Side-chain replacements in a nanobody against a DUF4377 protein

Target, a DUF4377 domain-containing protein from Bacteroidota: MKPFIFILLLSLTAKSCDETKHIYVADHLVDCKGVAPQKCMLIKGKIVDEWTTFYDQIEGFEYEEGYEYLLNVKIKTIKNPPADGSNLKYTLVEVFEKKKTDKQITLNNKWKVISMQGIDDLQIRPTIQFDADEKKISGFAGCNNYFGSYDPESIQLDFSKMGMTRKMCPDMTVESAFKNHLRNVSYYKIENKVLSFYSANDETLITCELE

Starting nanobody (VHH): QVQLQESGGGLVQAGGSLRLSCAASGGTSSIRVMAWFRQAPGKAREFAAGIHTKPGVTDYEDSVKGRFTISRDNAKNTMYLQMNSLKPEDTAVYYCAAIERYSLIGGVGYRLFAYWGKGTQVTVSS

Predicted structure:
């Protein structure tokens, strides 16, 4: 009499609270401040998302700096979270991808300008140096030296507030173009030791090679 | 050098379907994600759908989820976008894009992608 009811009740109790998602993990840690200064992973859910600082842990995951990851993780809501803690628990289900990255060439280098929009034959080559520790940009603009600030943690750039020495040179064409383009820089890409600066409208303004 | 070529755009009535294709050629072994972006007149380019080389790893922008299906034929190095239940709001130039590396600090949106096709027009009439 009624073995059907027992089997049906067991099948109806499955899968109420578990959720799996893939996440991307960056190849480097960043300085972050939780309760105290620490190092944090950078994660994102979609490839197009901004990186977000991850203050939590992924149970079962052994992070190695220098590798990019694509993970499958299980996310559970903690029933009685600590008063000052996260209400989420992350558990590794699978590593979909672990790939060693080459040493990343970053802005934090010395660069020589090889072309600029609107200049057909660049005879005097401006230079660009970034200092990630001091968060500074500086260099030679073609006649004068210049200096300013940048955010080494951002692909978005704003060079609108730059200082410059005030020499006069016989030909100011390169400096004027360089200064104007640098003010209009919005973002950058580095590929094959070539640094390219772009306007907000995706126009290539300045191209550089690693010095 | 990786090259991307889109096809399958055109004019379709609302509620209809289109299938876009993007063929990849050149040094394709380093490509890890392929994606479709779209740009409507007077609007910023936006992500529509993406697919990783790992099977079953896909992402969709919320406004297309459930209507668009991204897929990939690894043997042909070709990505597809099946677009169903099309709306006039889906009218845009659709771009194929690809990425080799995702560990850029501050990388956002379409600016993270290294390779782009020339785009294909999709027009959805009411």
């Amino acid at each position: 009499m009624k073995p059907f009811i027992f089997i049906l009740l067991l099948s109806l109790t499955a899968k109420s609270c578990d959720e799996t998602k893939h996440i991307y993990v960056a190849d480097h840690l960043v300085d972050c401040k939780g309760v105290a200064p620490q190092k944090c992973m950078l994660i994102k859910g979609k490839i197009v998302d901004e990186w977000t600082t991850f203050y939590d842990q992924i149970e079962g995951f052994e992070y190695e700096e220098g590798y990019e990851y694509l993970l499958n993780v299980k996310i559970k809501t903690i029933k009685n979270p600590p008063a000052d803690g996260s209400n989420l628990k992350y558990t590794l289900v699978e590593v979909f991808e672990k790939k060693k990255t080459d040493k990343q060439i970053t802005l934090n280098n010395k660069w020589k300008v090889i072309s600029m929009q609107g200049i057909d034959d660049l005879q005097i080559r401006p230079t660009i140096q970034f200092d990630a520790d001091e968060k500074k940009i500086s260099g030679f603009a073609g006649c004068n030296n210049y200096f300013g600030s940048y955010d080494p943690e951002s692909i978005q750039l704003d060079f609108s507030k730059m200082g410059m020495t005030r020499k006069m040179c016989p030909d100011m064409t390169v400096e004027s173009a360089f200064k104007n383009h640098l003010r209009n820089v919005s973002y950058y890409k580095i590929e094959n030791k070539v640094l390219s600066f772009y306007s907000a409208n995706d126009e290539t303004l300045i191209t550089c090679e690693l010095e | 050098q990786v090259q991307l070529q889109e096809s399958g755009g055109g004019l379709v009535q609302a509620g209809g379907s289109l299938r876009l294709s993007c063929a990849a050629s050149g040094g394709t072994s380093s490509i890890r994600v392929m994606a479709w972006f779209r740009q409507a007149p007077g609007k910023a380019r936006e992500f529509a759908a993406g697919i990783h080389t790992k099977p079953g790893v896909t992402d969709y922008e919320d406004s297309v989820k459930g209507r668009f299906t991204i897929s990939r034929d690894n043997a042909k190095n070709t990505m597809y976008l099946q677009m169903n239940s099309l709306k006039p709001e889906d009218t845009a130039v659709y771009y194929c894009a690809a990425i080799e590396r995702y560990s850029l600090i501050g990388g956002v949106g379409y600016r993270l992608f290294a390779y782009w096709g020339k785009g294909t027009q999709v027009t959805v009439s009411s």

Residues are numbered sequentially along each chain, without an antibody scheme. Every structure and outcome here was computed, and none was measured.

The site offered a hydrophobic patch around target Tyr24, Ile47, Val48 and Trp51, met mainly by the binder's CDR3 loop. CDR2 lay against target His22, Leu70 and Phe96. Binder Arg32 in CDR1 formed salt bridges with target Glu68 and Glu97, while binder Arg101 and Arg111 in CDR3 paired with target Asp27 and Asp202, respectively. Each candidate was built from the best design so far, called the parent sequence, and compared with it.

The first candidate, R32Y, L104I, G109A and Y110F, was predicted to be very harmful. No reliable complex emerged, so explanations must be inferred from the parent's contacts. Tyrosine could not supply the positive charge of binder Arg32, and phenylalanine lacked the hydroxyl of binder Tyr110, which had hydrogen-bonded to target Asp202. Alanine also added a methyl group where binder Gly109 had made a backbone-to-backbone hydrogen bond with target Val48.

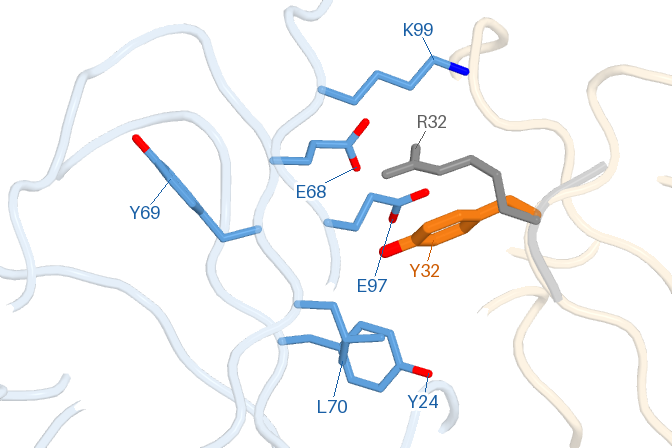
R32Y overlaid on the parent pose, with the old side chain gray, the new one orange and target residues, including Glu68, Glu97 and Lys99, blue. Throughout, dashed lines are the polar contacts of just the one model drawn; the text counts only contacts that most of the models share.

Combining L104F, G109F, L112F and A114G in CDR3 was also predicted to be very harmful, and the binder's placement became uncertain. Binder Leu104 and Ala114 had only grazed the target, whereas Leu112 had rested on target Ile47. Rings at binder positions 109 and 112 may have crowded the loop bearing target Ile47 and Val48.

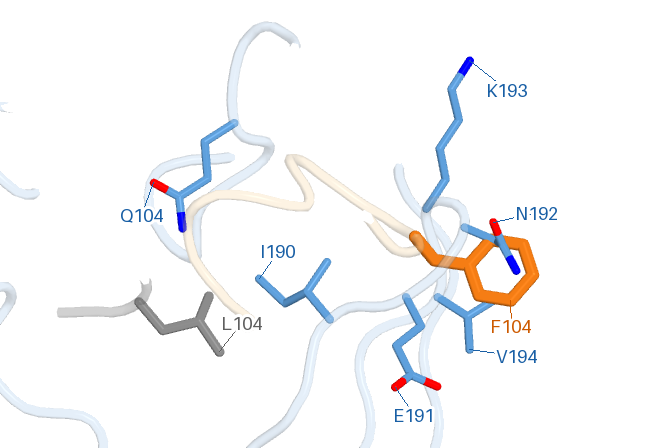
L104F superimposed on the parent pose, with target Gln104, Ile190 and Glu191.

H52Y, D59F, R111W and F113A brought severe predicted harm, with no dependable binding geometry. Binder His52 and Asp59 in CDR2 had hydrogen-bonded to target Glu97 and His22, respectively. Tryptophan could not reproduce the salt bridge from binder Arg111 to target Asp202, and alanine removed the ring that binder Phe113 had laid on target Ile47 and Val48. Several parts of the interface probably suffered together.

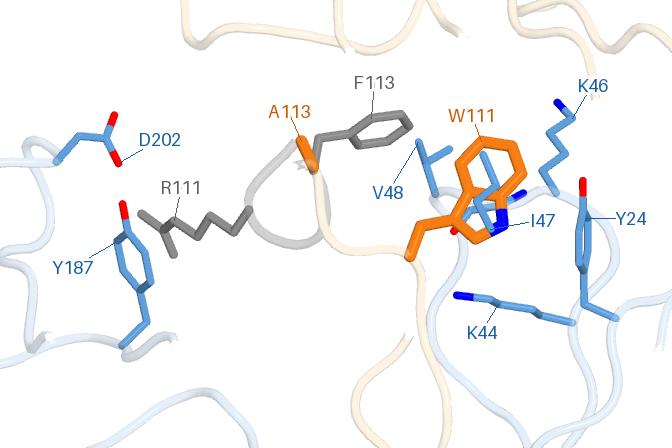
R111W and F113A laid over the parent pose, with target Ile47, Val48, Tyr187 and Asp202.

The candidate carrying S103I, I105V, G109A and A114S was predicted to be very harmful and could not be placed with confidence. Binder Ser103 in CDR3 had hydrogen-bonded to target Glu68 and the backbone of target Asp27, a polar setting seemingly ill suited to isoleucine. Binder Ile105 and Ala114 had made only marginal contact, leaving S103I and G109A as the likelier causes.

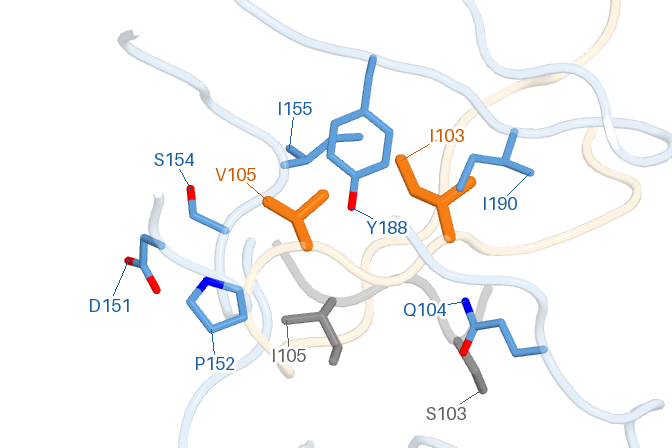
S103I and I105V overlaid on the parent pose, with target Gln104, Ile155 and Tyr188.

For R32Y, S103I, L104F and G109M, the predicted effect was again very harmful, without a trustworthy complex. The binder gave up both the charge of Arg32 and the hydroxyl of Ser103, each a partner of target Glu68. Methionine may also have been too large where binder Gly109 had approached the target backbone.

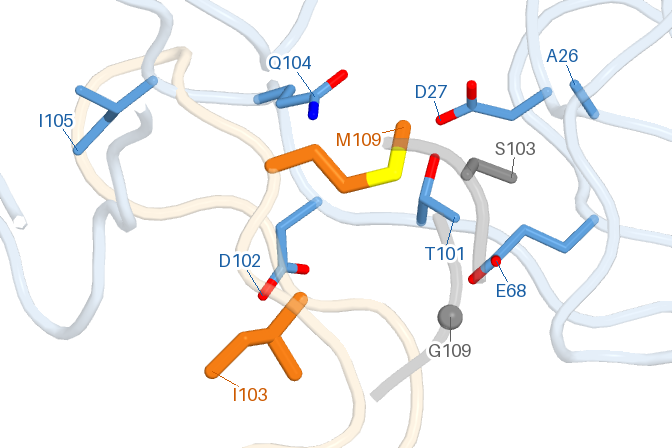
S103I and G109M superimposed on the parent pose, with target Asp27, Glu68 and Thr101.

R32K, Y102Q, G107N and Y110L were together predicted to be harmful, and the binder shifted on the target. Binder Tyr102 in CDR3 had nestled against target Tyr24, Ile47, Trp51 and Glu68, but glutamine merely brushed target Lys99. Binder Lys32 kept the salt bridge to target Glu97 and lost that to Glu68, while binder Leu110 no longer engaged target Asp202. Binder position 107 made no lasting contact in either form. Losing the ring at 102 plausibly contributed to the shift. The starting design remained the parent sequence.

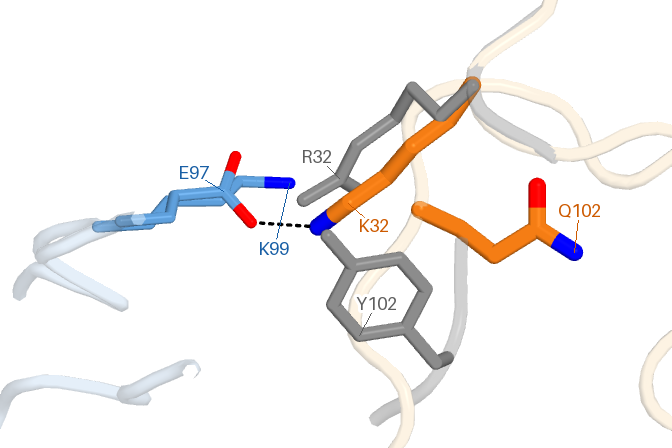
Y102Q and R32K with target Glu97 and Lys99, the parent binder laid onto the new pose.

P55S, Y102F, I105R and G107Q were together predicted to be helpful, and all four entered the parent sequence. Binder Phe102 still lay against target Tyr24, Ile47 and Glu68, though it lost the Trp51 contact and the hydrogen bond to Glu97. Binder Ser55 in CDR2 now hydrogen-bonded to that glutamate, where proline had made no stable contact. In CDR3, Arg105 reached target His28 and Gln104, and binder Gln107 bonded to the backbone of target Tyr188 while leaning on Lys189. Polar residues at underused positions seem to have broadened the interface, although no single replacement can be credited.

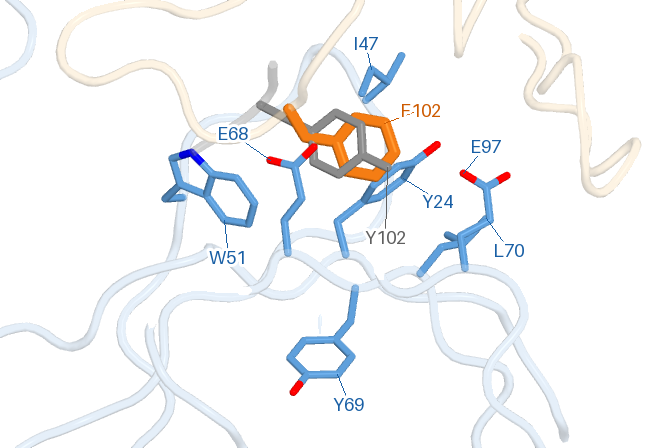
Y102F among target Tyr24, Ile47, Trp51, Glu68 and Glu97.

Against this new parent sequence, R32L, F102L, L104A and Y110T were predicted to be harmful. Binder Leu102 preserved the contacts of phenylalanine and added target Trp51, and binder position 104 stayed peripheral. However, binder Leu32 lost the salt bridges to target Glu68 and Glu97, and binder Thr110 lost the hydrogen bond to target Asp202. These polar losses offered the more likely explanation.

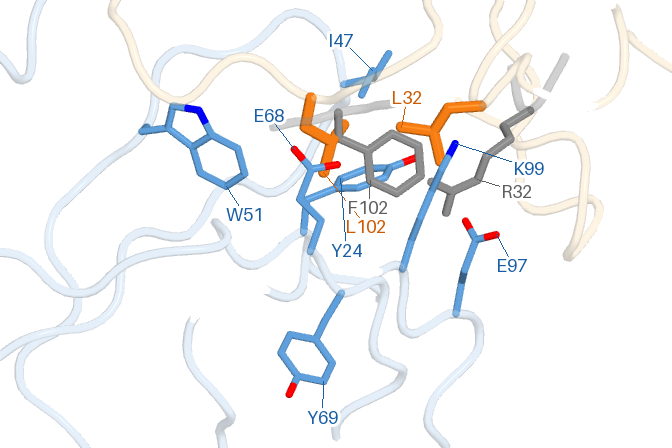
F102L and R32L with target Tyr24, Ile47, Trp51, Glu68 and Glu97.

A candidate with S55R, G106S, L112I and F113Y was predicted to be very harmful and yielded no convincing arrangement of the two proteins. Arginine might seem a good match for target Glu97, but it may not have fitted where the small binder Ser55 sat. Binder Leu112 and Phe113 had both touched target Ile47, where even altered branching or an added hydroxyl could spoil the fit. The contacts did not single out a cause.

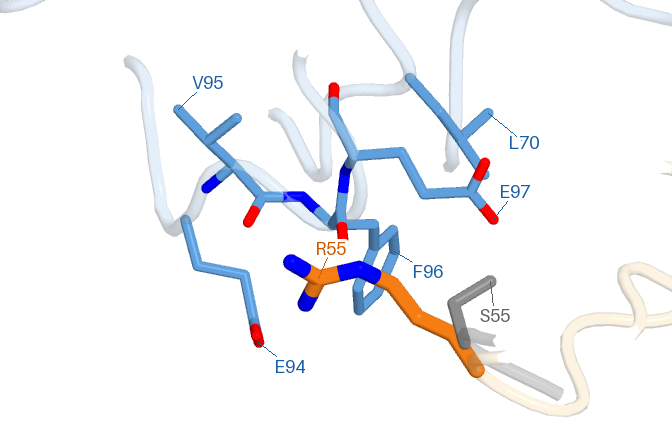
S55R laid over the parent pose, with target Leu70, Phe96 and Glu97.

With S103L, L104Y, G109L and Y110F, the prediction was very harmful too, and the binding mode was unresolved. The hydroxyls of binder Ser103 and Tyr110, which had faced target Glu68 and Asp202, were gone. Leucine at binder position 109 may also have obstructed the backbone pairing with target Val48.

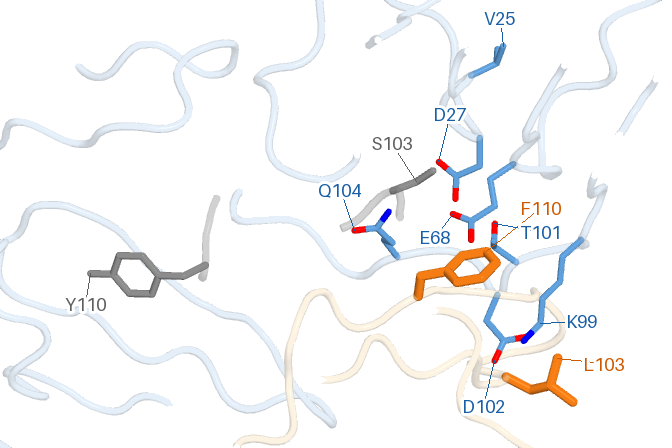
S103L and Y110F overlaid on the parent pose, with target Asp27, Glu68 and Gln104.

Severe harm was predicted for R32K, D59S, G109R and L112Y, which gave no reliable structure for the complex. Binder Asp59 had hydrogen-bonded to target His22 and Tyr24 and rested against Lys46, a role that short, neutral serine might not fill. R32K had appeared earlier in a less damaging set, which suggested that D59S or the added bulk near target Ile47 and Val48 contributed.

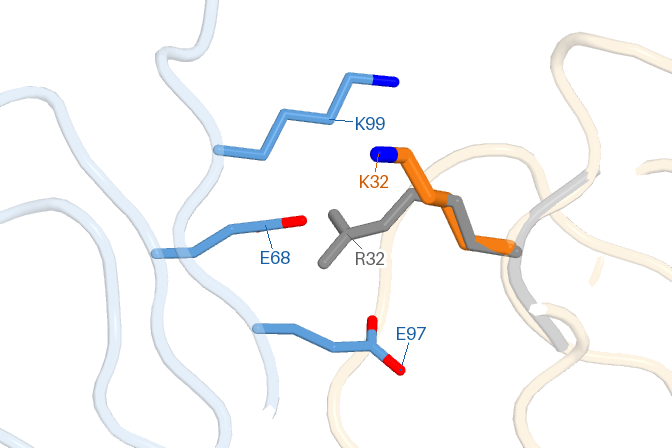
R32K superimposed on the parent pose, with target Glu68, Glu97 and Lys99.

The replacements I99R, L104F, Y110H and F113I were predicted to be very harmful, leaving the binder's position in doubt. Binder Ile99 and Phe113 in CDR3 had both pressed against target Ile47. Putting a charge beside that hydrophobic residue while removing a ring probably disturbed the packing, since burying a charge costs its favorable interactions with water.

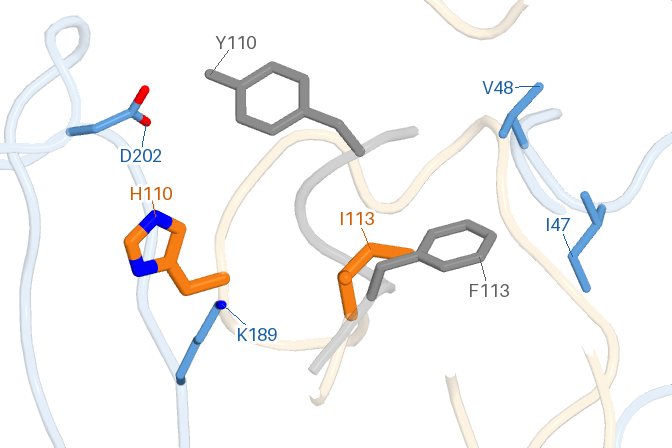
Y110H and F113I laid over the parent pose, with target Ile47, Val48, Lys189 and Asp202.

The candidate carrying V33F, T53V, S103G and L104R was predicted to be helpful and became the parent sequence. Binder Val33 in CDR1 had lacked a persistent contact in the parent, whereas the larger phenylalanine reached target Tyr24 and Ile47. Binder Gly103 traded the serine's bonds to target Asp27 and Glu68 for a backbone hydrogen bond to target Trp51. The hydroxyl was therefore dispensable here, so any earlier harm from isoleucine or leucine at 103 may have reflected bulk. Binder Arg104 only skimmed the target, and binder position 53 still made no regular contact. Elsewhere, binder Asp59 gained a bond to the backbone of target Ile47, while binder Phe37 lost touch with target Val48. Fuller hydrophobic packing and a more flexible CDR3 may both have helped.

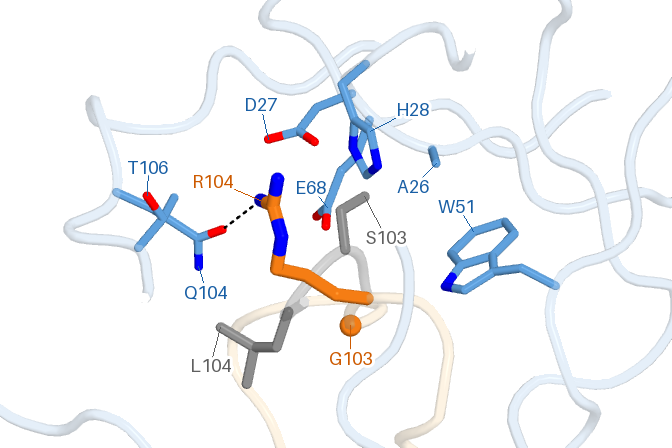
S103G and L104R with target Asp27, His28, Trp51, Glu68 and Gln104.

F33W, F102W, G103N and G109L were predicted to be very harmful, although this complex could be modelled. Binder Trp33 kept contact with target Ile47 and hydrogen-bonded to Tyr24, and binder Asn103 added a bond to target Lys44. Yet binder Trp102, while retaining its packing, lost the backbone bonds to target Lys44 and Glu68. Binder Leu109 touched target Val48 but no longer paired with its backbone. The larger side chains may have held the main chain away from its partners.

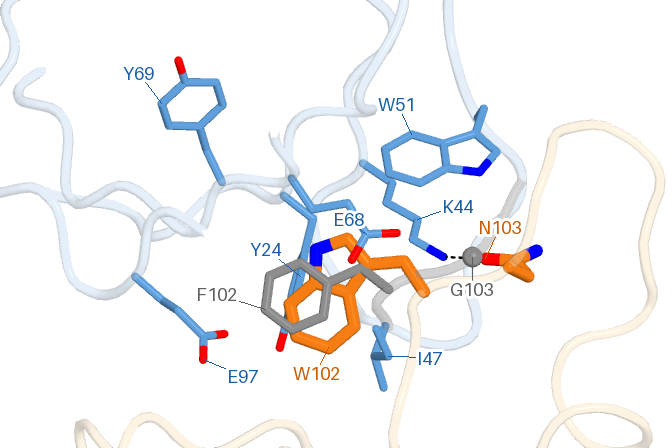
F102W and G103N among target Tyr24, Lys44, Ile47, Trp51 and Glu68.

For H52Y, V57L, I99V and E100L, the predicted effect was very harmful, and no credible placement was found. Binder His52 had fitted against target Leu70 and Glu97, and binder Val57 against target His22, Leu70 and Phe96, so larger residues may have overfilled the space under CDR2. Valine shortened the reach of binder position 99 toward target Ile47, while binder Glu100 had no consistent contact to lose. The parent sequence was retained.

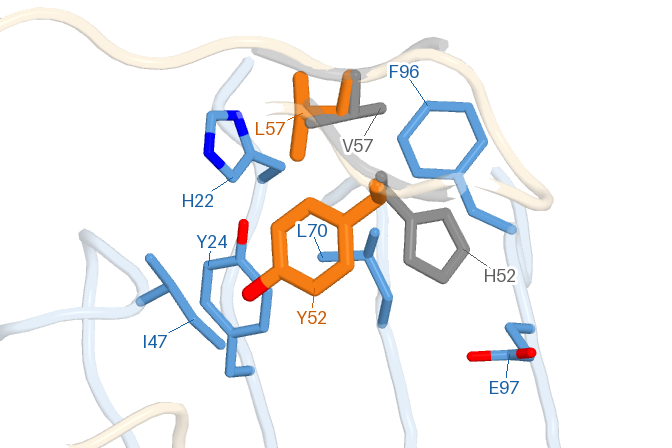
V57L and H52Y overlaid on the parent pose, with target His22, Leu70, Phe96 and Glu97.

The best design overall carried V33F, T53V, P55S, Y102F, S103G, L104R, I105R and G107Q. It was predicted to improve on the start, and its interface was modelled with confidence.

Final sequence: QVQLQESGGGLVQAGGSLRLSCAASGGTSSIRFMAWFRQAPGKAREFAAGIHVKSGVTDYEDSVKGRFTISRDNAKNTMYLQMNSLKPEDTAVYYCAAIERFGRRGQVGYRLFAYWGKGTQVTVSS

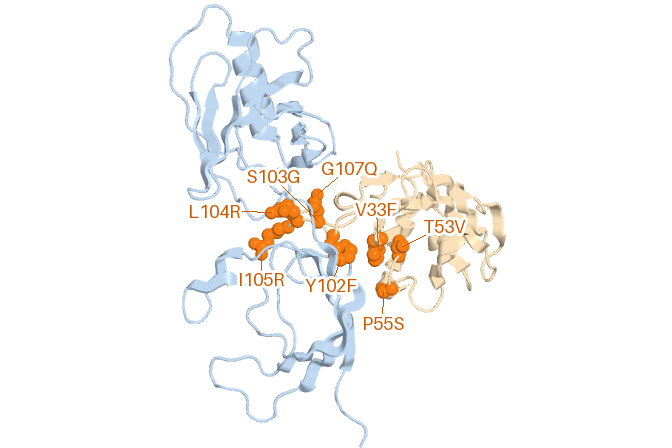
The whole final complex, with the target pale blue, the binder pale orange and side chains that differ from the start as orange spheres.

Because replacements always came in groups, preferences at single positions remain inferences. The predictions favored a close hydrophobic fit around target Ile47, supplied by binder Phe33, Phe47, Ile99, Phe102 and Leu112, with Phe113 also retained. Around this core they favored polar partners: binder Arg32 for target Glu68 and Glu97, binder His52 for target Glu97, binder Asp59 for target His22 and Tyr24, and binder Tyr110 and Arg111 for target Asp202. Long polar side chains were accommodated at binder positions 105 and 107.

The predictions also favored small binder residues where the chains came close, namely Ser55, Val57, Gly103 and especially Gly109, since every candidate that replaced this last glycine fared far worse. They argued against adding bulk at those positions, placing a charge against target Ile47, or leaving the target's acidic residues without their charged and hydrogen-bonding partners.